# Fitting a minibinder to a SnoaL-like polyketide cyclase

The binder covers a largely nonpolar surface of a bacterial SnoaL-like polyketide cyclase, formed by a short helix, neighbouring proline-containing loops and the start of the C-terminal tail.

Target sequence: MTTSTDEITTLVRRLEDAMNSRRLDLLDDILAPDFQRHCEATPDFDVRSREDFKEFLRSNTESFPDNVQTFTQVVADGDRAGIWATYEGTQSGALGPFPASGRRTRFGFGGVLRVVDGRIAELWVTWDNMTILGQLGHLPAADTAAR

Starting binder, a helical protein of 86 residues: MKKKSDEEQEEILDKFRESLFKSLPELFKEMKKKGELISDFFKANYNIIKEYMRHYGAEPDKKVIERFFKKTDKNNDKYFKKIDKQ

The predicted pose of the binder on its target:
Amino acid sequence: MTTSTDEITTLVRRLEDAMNSRRLDLLDDILAPDFQRHCEATPDFDVRSREDFKEFLRSNTESFPDNVQTFTQVVADGDRAGIWATYEGTQSGALGPFPASGRRTRFGFGGVLRVVDGRIAELWVTWDNMTILGQLGHLPAADTAAR
Amino acid sequence: MKKKSDEEQEEILDKFRESLFKSLPELFKEMKKKGELISDFFKANYNIIKEYMRHYGAEPDKKVIERFFKKTDKNNDKYFKKIDKQ
Repeated sequence: MTTSTDEITTLVRRLEDAMNSRRLDLLDDILAPDFQRHCEATPDFDVRSREDFKEFLRSNTESFPDNVQTFTQVVADGDRAGIWATYEGTQSGALGPFPASGRRTRFGFGGVLRVVDGRIAELWVTWDNMTILGQLGHLPAADTAAR
Repeated sequence: MKKKSDEEQEEILDKFRESLFKSLPELFKEMKKKGELISDFFKANYNIIKEYMRHYGAEPDKKVIERFFKKTDKNNDKYFKKIDKQ
């Protein structure tokens, strides 16, 4: 079943609200039960269901309890949409091996989503982990090394 | 497109190691107390090594990364002493 542009935009806003309000129970009406997330930036998180994604979001909130994600662009075409988003938060918890820095990160990420039967069924996203780690003080400053 | 030489790739990774000693000294001190090697951190975070190399214009090369692990192991005690001095 093909979802209209307005329906996809509404799903994206509901997803944004659910994540930012920590109302993960709302995802039951937003994401398909077999929701798939593909993200090369988080190879340690294999998301193959809606429940897996809830666990990913919980883990992320442990690292950045005040995180806010904002979808700034949504471009729909048929049952798919291209998205652009910003993520910001303060690292008050550990992020993998990197201890809490107390520092703030703000970065952009993009992706594509696919809708089936009125729910988001698949998401492809990625971002640059070096941007995040650099902002958090876990990496060296950029070198003047060879270009 | 010009490829980075093995030596250039090794220098990129050497700088990464140095930077982490400065930014994560307590992590490495705790590893030392547990009898863990500095290279254990890098092996556990292999994805980050690859992303770091690409960030500085080097396509990850498994053989170069393995030499980096061996060099880190060879100098393990020297590096822990360096961390303690910081």

Binding has not been measured, and every structure and outcome here is a computed prediction. Each round mutates the best design so far, called the reference. Mutated residues always belong to the binder.

## Round 1

Asn47 to Phe and Glu51 to Ser both alter helix 4. Asn47 touches target Pro43, while Glu51 hydrogen-bonds to target Asn129 and touches Met130. What is the pair likely to do to binding?

Result: Likely diminish it. No reliable bound arrangement emerges. Added bulk at position 47 or a lost hydrogen bond at 51 could be responsible.

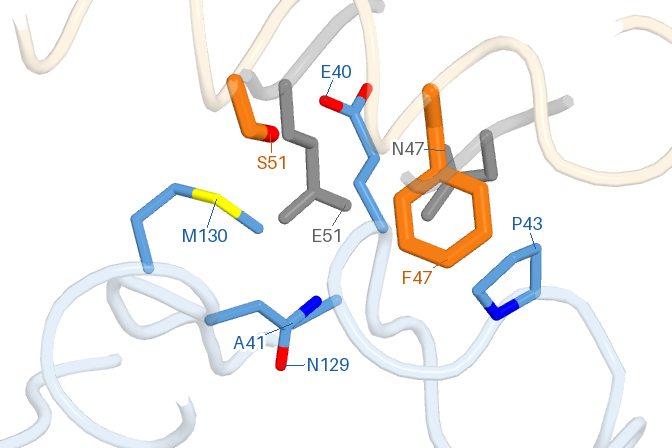
Asn47 to Phe and Glu51 to Ser near target Pro43, Asn129 and Met130, with old side chains gray, new ones orange and target residues blue. Each close-up shows one of several predicted models, with close polar atoms joined by dashes; the discussion ignores those that don't recur across predictions.

## Round 2

Lys4, in the binder's opening loop, hydrogen-bonds to the backbone of target Ala146. Is predicted binding lost with Lys4 to Val?

Result: No, it is preserved. Val4 finds no lasting partner, and binder Leu24 loses target Pro99, so both contacts appear dispensable. The mutation is not kept.

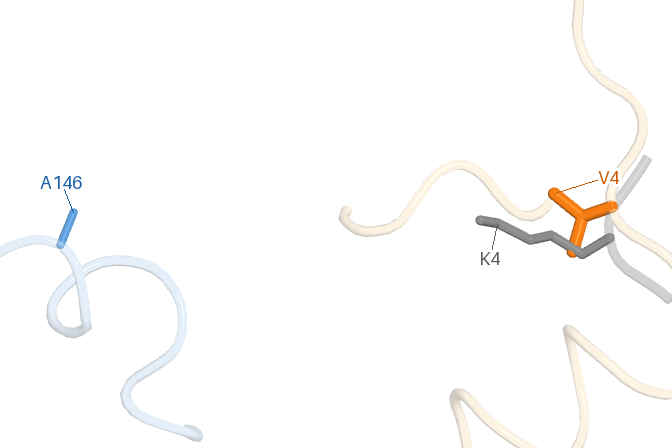
Lys4 to Val, shown with target Ala146.

## Round 3

Asn45 to Gln lengthens a loop residue that grazes target Pro97, and Glu51 to Ile replaces the hydrogen-bond partner of target Asn129. If we introduce both, does modelled binding go down?

Result: Yes, it drops, and the binder's placement becomes uncertain. Isoleucine's side chain cannot hydrogen-bond, a plausible cause, though Gln45 may contribute.

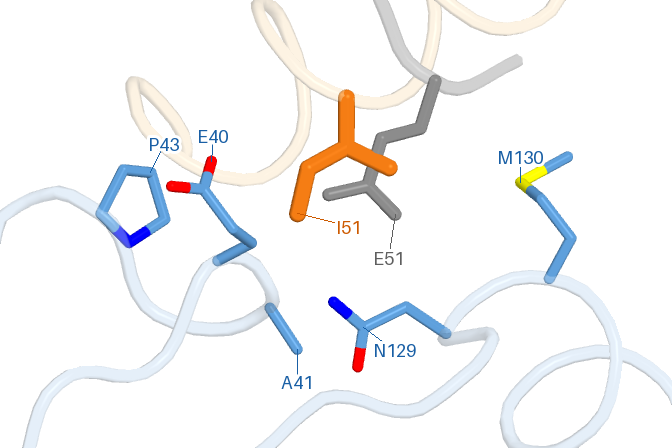
Glu51 to Ile near target Pro43, Asn129 and Met130.

## Round 4

Phe41, in helix 3, rests against target Pro97. Is Phe41 to Tyr predicted to strengthen binding?

Result: No, predicted binding gets weaker, with no dependable docking. Tyrosine adds only a hydroxyl, which suggests that this spot has little tolerance for extra polarity or length.

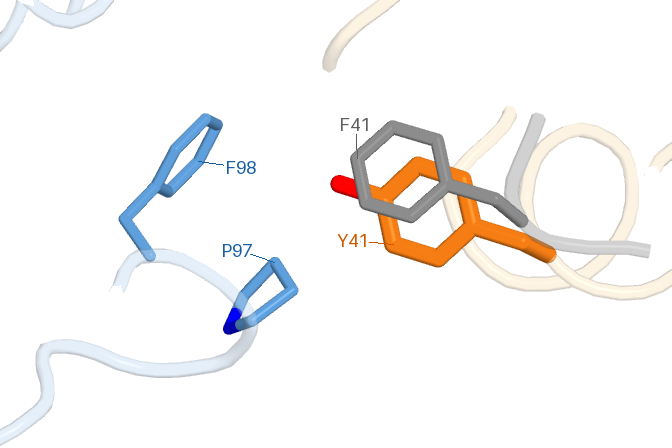
Phe41 to Tyr beside target Pro97 and Phe98.

## Round 5

Phe41 to Asn swaps the same ring on target Pro97 for a small amide. Would this binder be expected to hold the target more firmly?

Result: No, less firmly, and the modelled complex is uncertain. Both replacements are more polar than phenylalanine, so the proline probably favors a nonpolar partner.

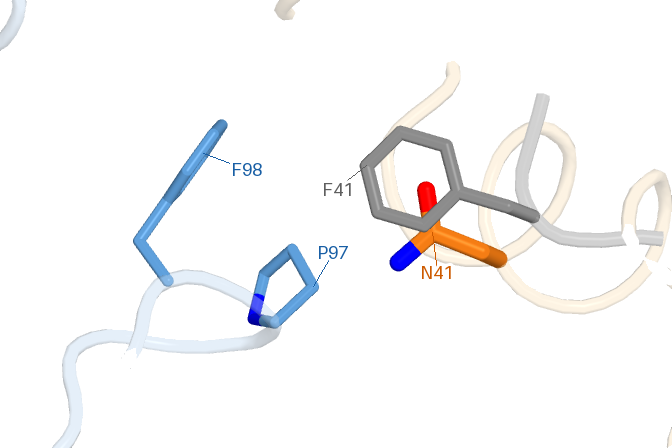
Phe41 to Asn beside target Pro97 and Phe98.

## Round 6

Glu51 to Asp shortens the acid that meets target Asn129 and Met130. In predicted binding, is this an improvement or a regression?

Result: Neither; it performs on par, and the reference stays. Asp51 still hydrogen-bonds to Asn129 and touches Met130, so the shorter acid apparently does the same job.

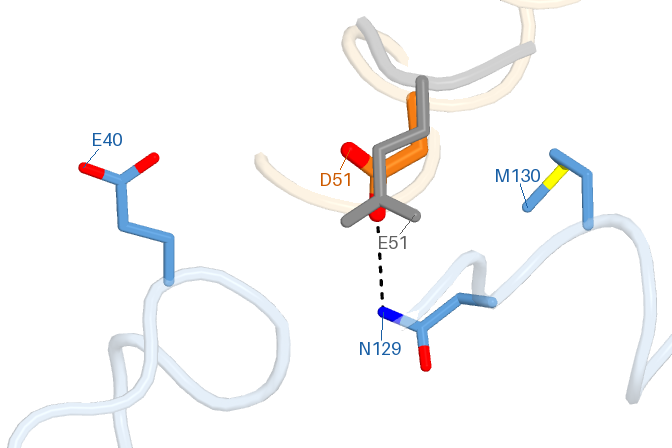
Glu51 to Asp with target Glu40, Asn129 and Met130.

## Round 7

Leu20, in helix 1, brushes target Phe98 and His138, while Ile48, in helix 4, lies against target Met130. What are Leu20 to Phe and Ile48 to Glu likely to do to binding?

Result: Likely diminish it. The binder finds no convincing position. Burying a charge beside methionine may be costly, or the larger ring may crowd the interface.

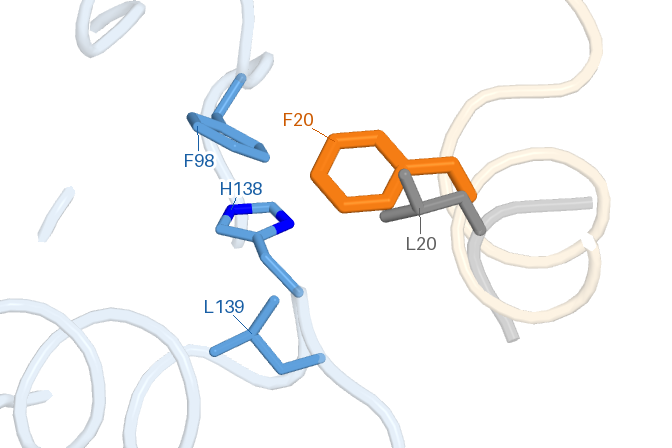
Leu20 to Phe near target Phe98, His138 and Leu139.

## Round 8

In helix 4, Glu51 bonds to target Asn129, and Tyr52 spans target Met130, Leu139 and Pro140. Is predicted binding lost with Glu51 to Thr and Tyr52 to Val?

Result: Yes, it declines, leaving no trustworthy interface. Both new residues are shorter and branch near the backbone, so they may reach less far and support the helix less well.

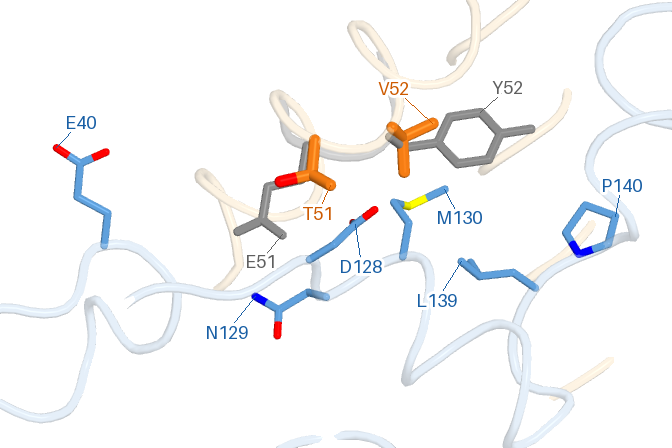
Glu51 to Thr and Tyr52 to Val with target Asn129, Met130, Leu139 and Pro140.

## Round 9

Phe16, in helix 1, contacts target Leu139. If we introduce Phe16 to His, does computed binding go down?

Result: Yes, it drops, and no clear binding mode remains. A smaller, more polar ring is probably a poorer match for leucine's hydrocarbon side chain.

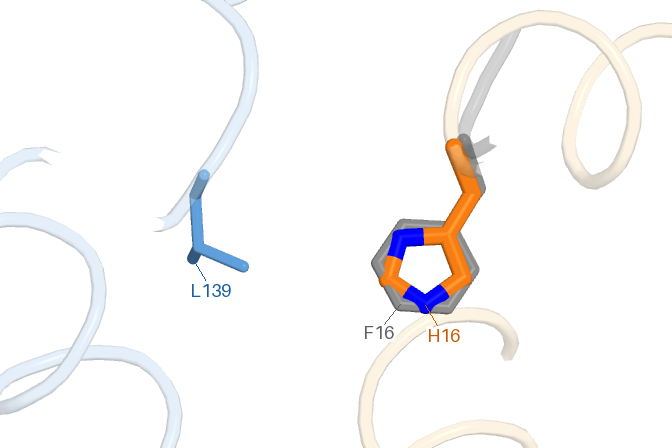
Phe16 to His beside target Leu139.

## Round 10

Ser19, in helix 1, touches target Pro140, and the loop residue Leu24 touches target Phe98 and Pro99. Do Ser19 to Asn and Leu24 to Tyr strengthen predicted binding?

Result: No, it gets weaker, and the docking is unreliable. Both side chains grow, so crowding is possible at either site.

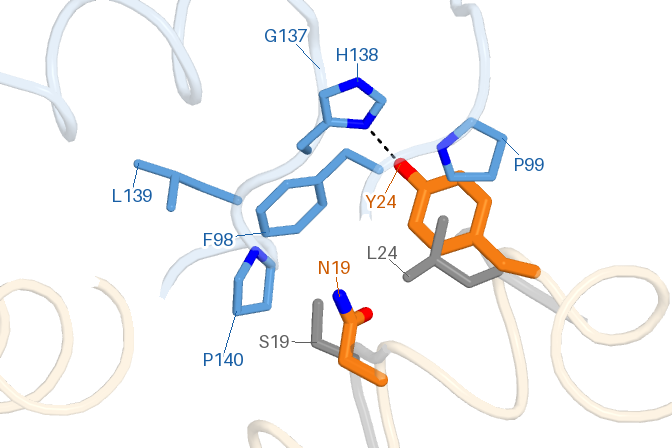
Ser19 to Asn and Leu24 to Tyr with target Phe98, Pro99 and Pro140.

## Round 11

Leu27, in helix 2, sits against target Pro97, and His55, in helix 4, against target Met130. With Leu27 to Met and His55 to Tyr, would the modelled binder hold on more firmly?

Result: No, less firmly. The complex is too uncertain for its contacts to explain the loss or single out either mutation.

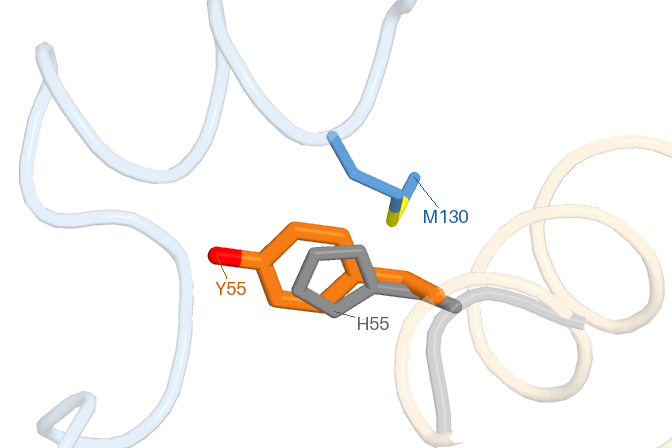
His55 to Tyr beside target Met130.

## Round 12

Tyr52 to Arg replaces the ring lying across target Met130, Leu139 and Pro140. In predicted binding, is this an improvement or a regression?

Result: A regression, with no well-defined placement. A flexible, charged side chain probably covers this nonpolar patch poorly. The decline in round 8 is also consistent with a preference for the ring.

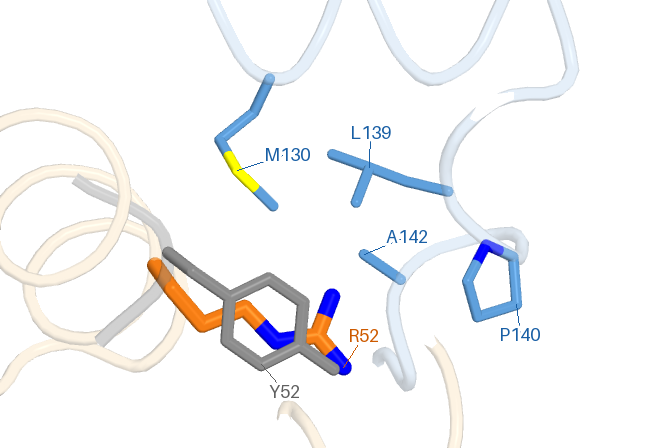
Tyr52 to Arg among target Met130, Leu139, Pro140 and Ala142.

## Round 13

Tyr56, in helix 4, leans on target Ala142. What is Tyr56 to Pro likely to do to binding?

Result: Likely diminish it, and the bound structure is in doubt. Proline removes both the aromatic surface and a backbone hydrogen-bond donor, which may disturb the helix. The starting design is still the reference.

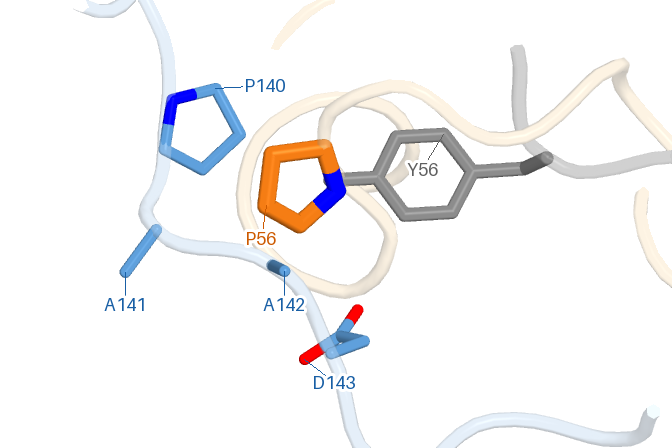
Tyr56 to Pro, overlaid on the reference's pose, near target Pro140, Ala141, Ala142 and Asp143.

## Round 14

Ile48, in helix 4, contacts target Met130. Is predicted binding lost with Ile48 to Leu, which simply moves a branch of the side chain?

Result: No, it rises by a large margin, and this variant becomes the reference. Leu48 now meets target Phe98, and binder Leu20 gains contact with target Leu139. Branching farther from the backbone probably fits this nonpolar surface better, and leucine also tends to favor helices.

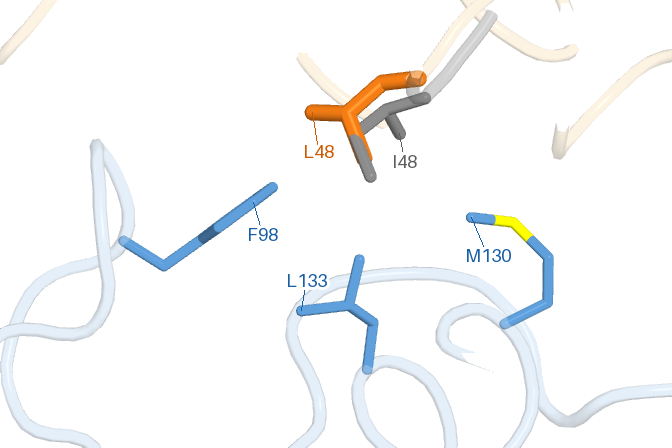
Ile48 to Leu among target Phe98, Met130 and Leu133.

## Round 15

In the new reference, Glu51 still bonds to target Asn129 and touches Met130. If we introduce Glu51 to Asp here, does predicted binding go down?

Result: No, it holds steady, and the mutation is not kept. Asp51 retains the hydrogen bond but loses its packing, while binder His55 gains a hydrogen bond to target Asp128. These changes may offset each other.

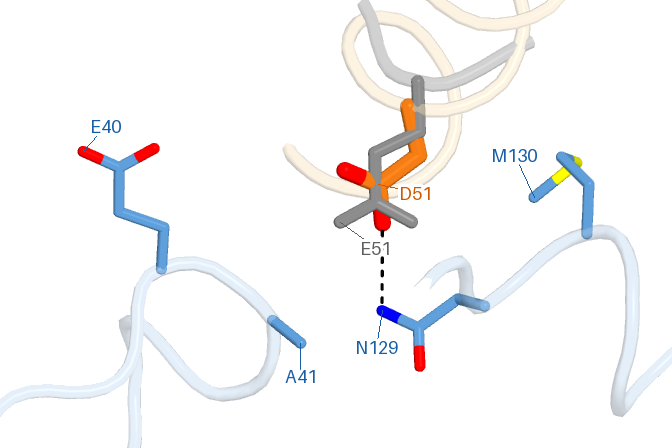
Glu51 to Asp with target Glu40, Ala41, Asn129 and Met130.

## Round 16

Leu20, in helix 1, now lies against target Phe98 and Leu139. Does Leu20 to Met strengthen modelled binding?

Result: Yes, it strengthens it, and Met20 joins Leu48 in the reference. Met20 keeps only the Phe98 contact. Binder Tyr52 picks up target Leu139 as binder Phe16 leaves it, and binder His55 loses target Ala142. Flexible methionine may let its neighbours settle better, though the contacts alone do not explain the gain.

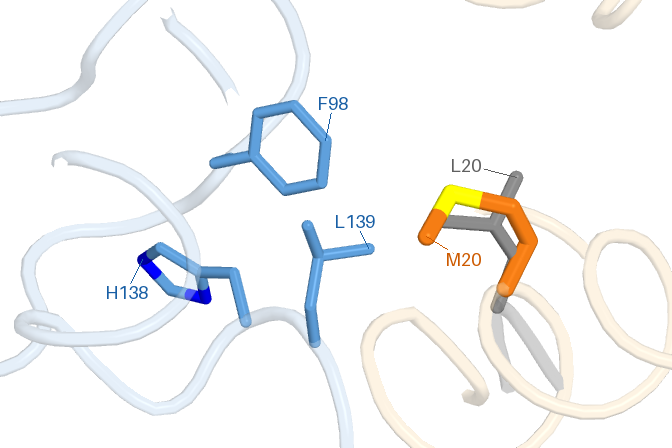
Leu20 to Met near target Phe98, His138 and Leu139.

## Round 17

In helix 4, Asn47 touches target Pro43, and Glu51 touches and hydrogen-bonds to target Asn129. With Asn47 to His and Glu51 to Asp, would the binder be expected to hold on more firmly?

Result: Yes, more firmly in the prediction, and both are carried forward. His47 stays on Pro43, while Asp51 bonds to Asn129 and touches target Met130. Binder Ser23 gains target Pro140, and binder His55 rests on and hydrogen-bonds to target Asp128. Asp51 alone is neutral in earlier rounds, hinting that the histidine ring helps, but His47 is not tested alone, so the credit belongs to the pair.

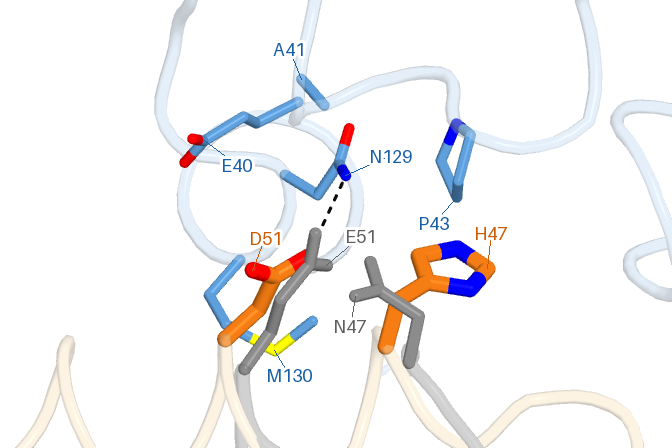
Asn47 to His and Glu51 to Asp near target Pro43, Asn129 and Met130.

## Round 18

The loop residue Asn45 only skims target Pro97. In predicted binding, is Asn45 to Tyr an improvement or a regression?

Result: A regression, so the reference stands. Tyr45 settles against Pro97 and binder Leu48 gains target Asn129, but binder Ser23 and His55 lose their packing against target Pro140 and Asp128, respectively. The added ring may shift the binder at the expense of contacts elsewhere.

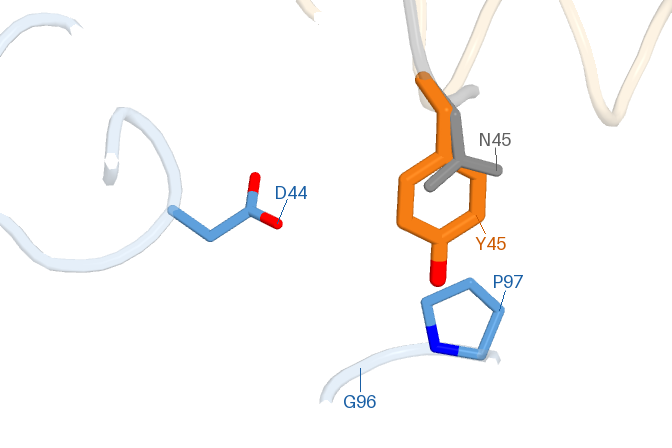
Asn45 to Tyr near target Asp44, Gly96 and Pro97.

## Round 19

Phe69, in helix 5, has no consistent contact with the target. What is Phe69 to Leu likely to do to binding?

Result: Likely nothing, and it is not kept. Leu69 has no lasting target contact either, and a nonpolar swap away from the interface presumably matters little.

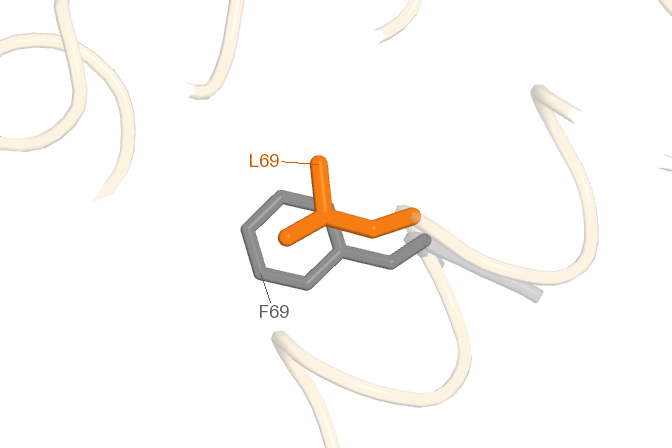
Phe69 to Leu, with no target residue close enough to draw.

## The best design

The overall best is the design from round 17, carrying Leu20 to Met, Asn47 to His, Ile48 to Leu and Glu51 to Asp. Its predicted binding is far better than the starting design's, and its interface is modelled with confidence.

Final sequence: MKKKSDEEQEEILDKFRESMFKSLPELFKEMKKKGELISDFFKANYHLIKDYMRHYGAEPDKKVIERFFKKTDKNNDKYFKKIDKQ

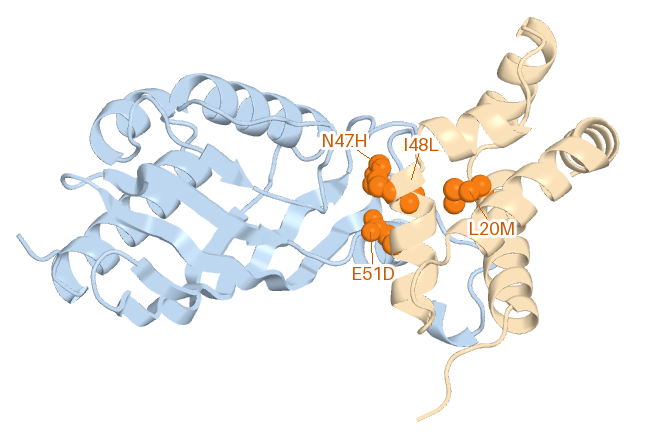
The final complex, with the target pale blue, the binder pale orange and side chains that differ from the start as orange spheres.

## What this target wants from a binder

The predictions favor a nonpolar centre with closely fitting side chains. Binder Met20, Leu24 and Leu48 gather on target Phe98, with Leu48 also reaching Met130. Shape matters here: leucine does far better than isoleucine at 48, and methionine better than leucine at 20. Binder Leu27 and Phe41 cover target Pro97, and the ring of binder Tyr52 spans target Met130 and Leu139.

Around that centre, the favored design places polar groups. An acid at binder position 51 hydrogen-bonds to target Asn129, binder His55 to target Asp128, and binder Ser23 to the backbone of target His138. Binder His47 lies against target Pro43.

The predictions argue against more polar replacements for binder Phe16 and Phe41, arginine at 52 and proline at 56, all tested on the starting design. They also disfavor tyrosine at 45, which gains a contact yet lowers predicted binding. Glutamate at 48 and removal of the acid at 51 look unfavorable too, though that evidence comes only from paired mutations.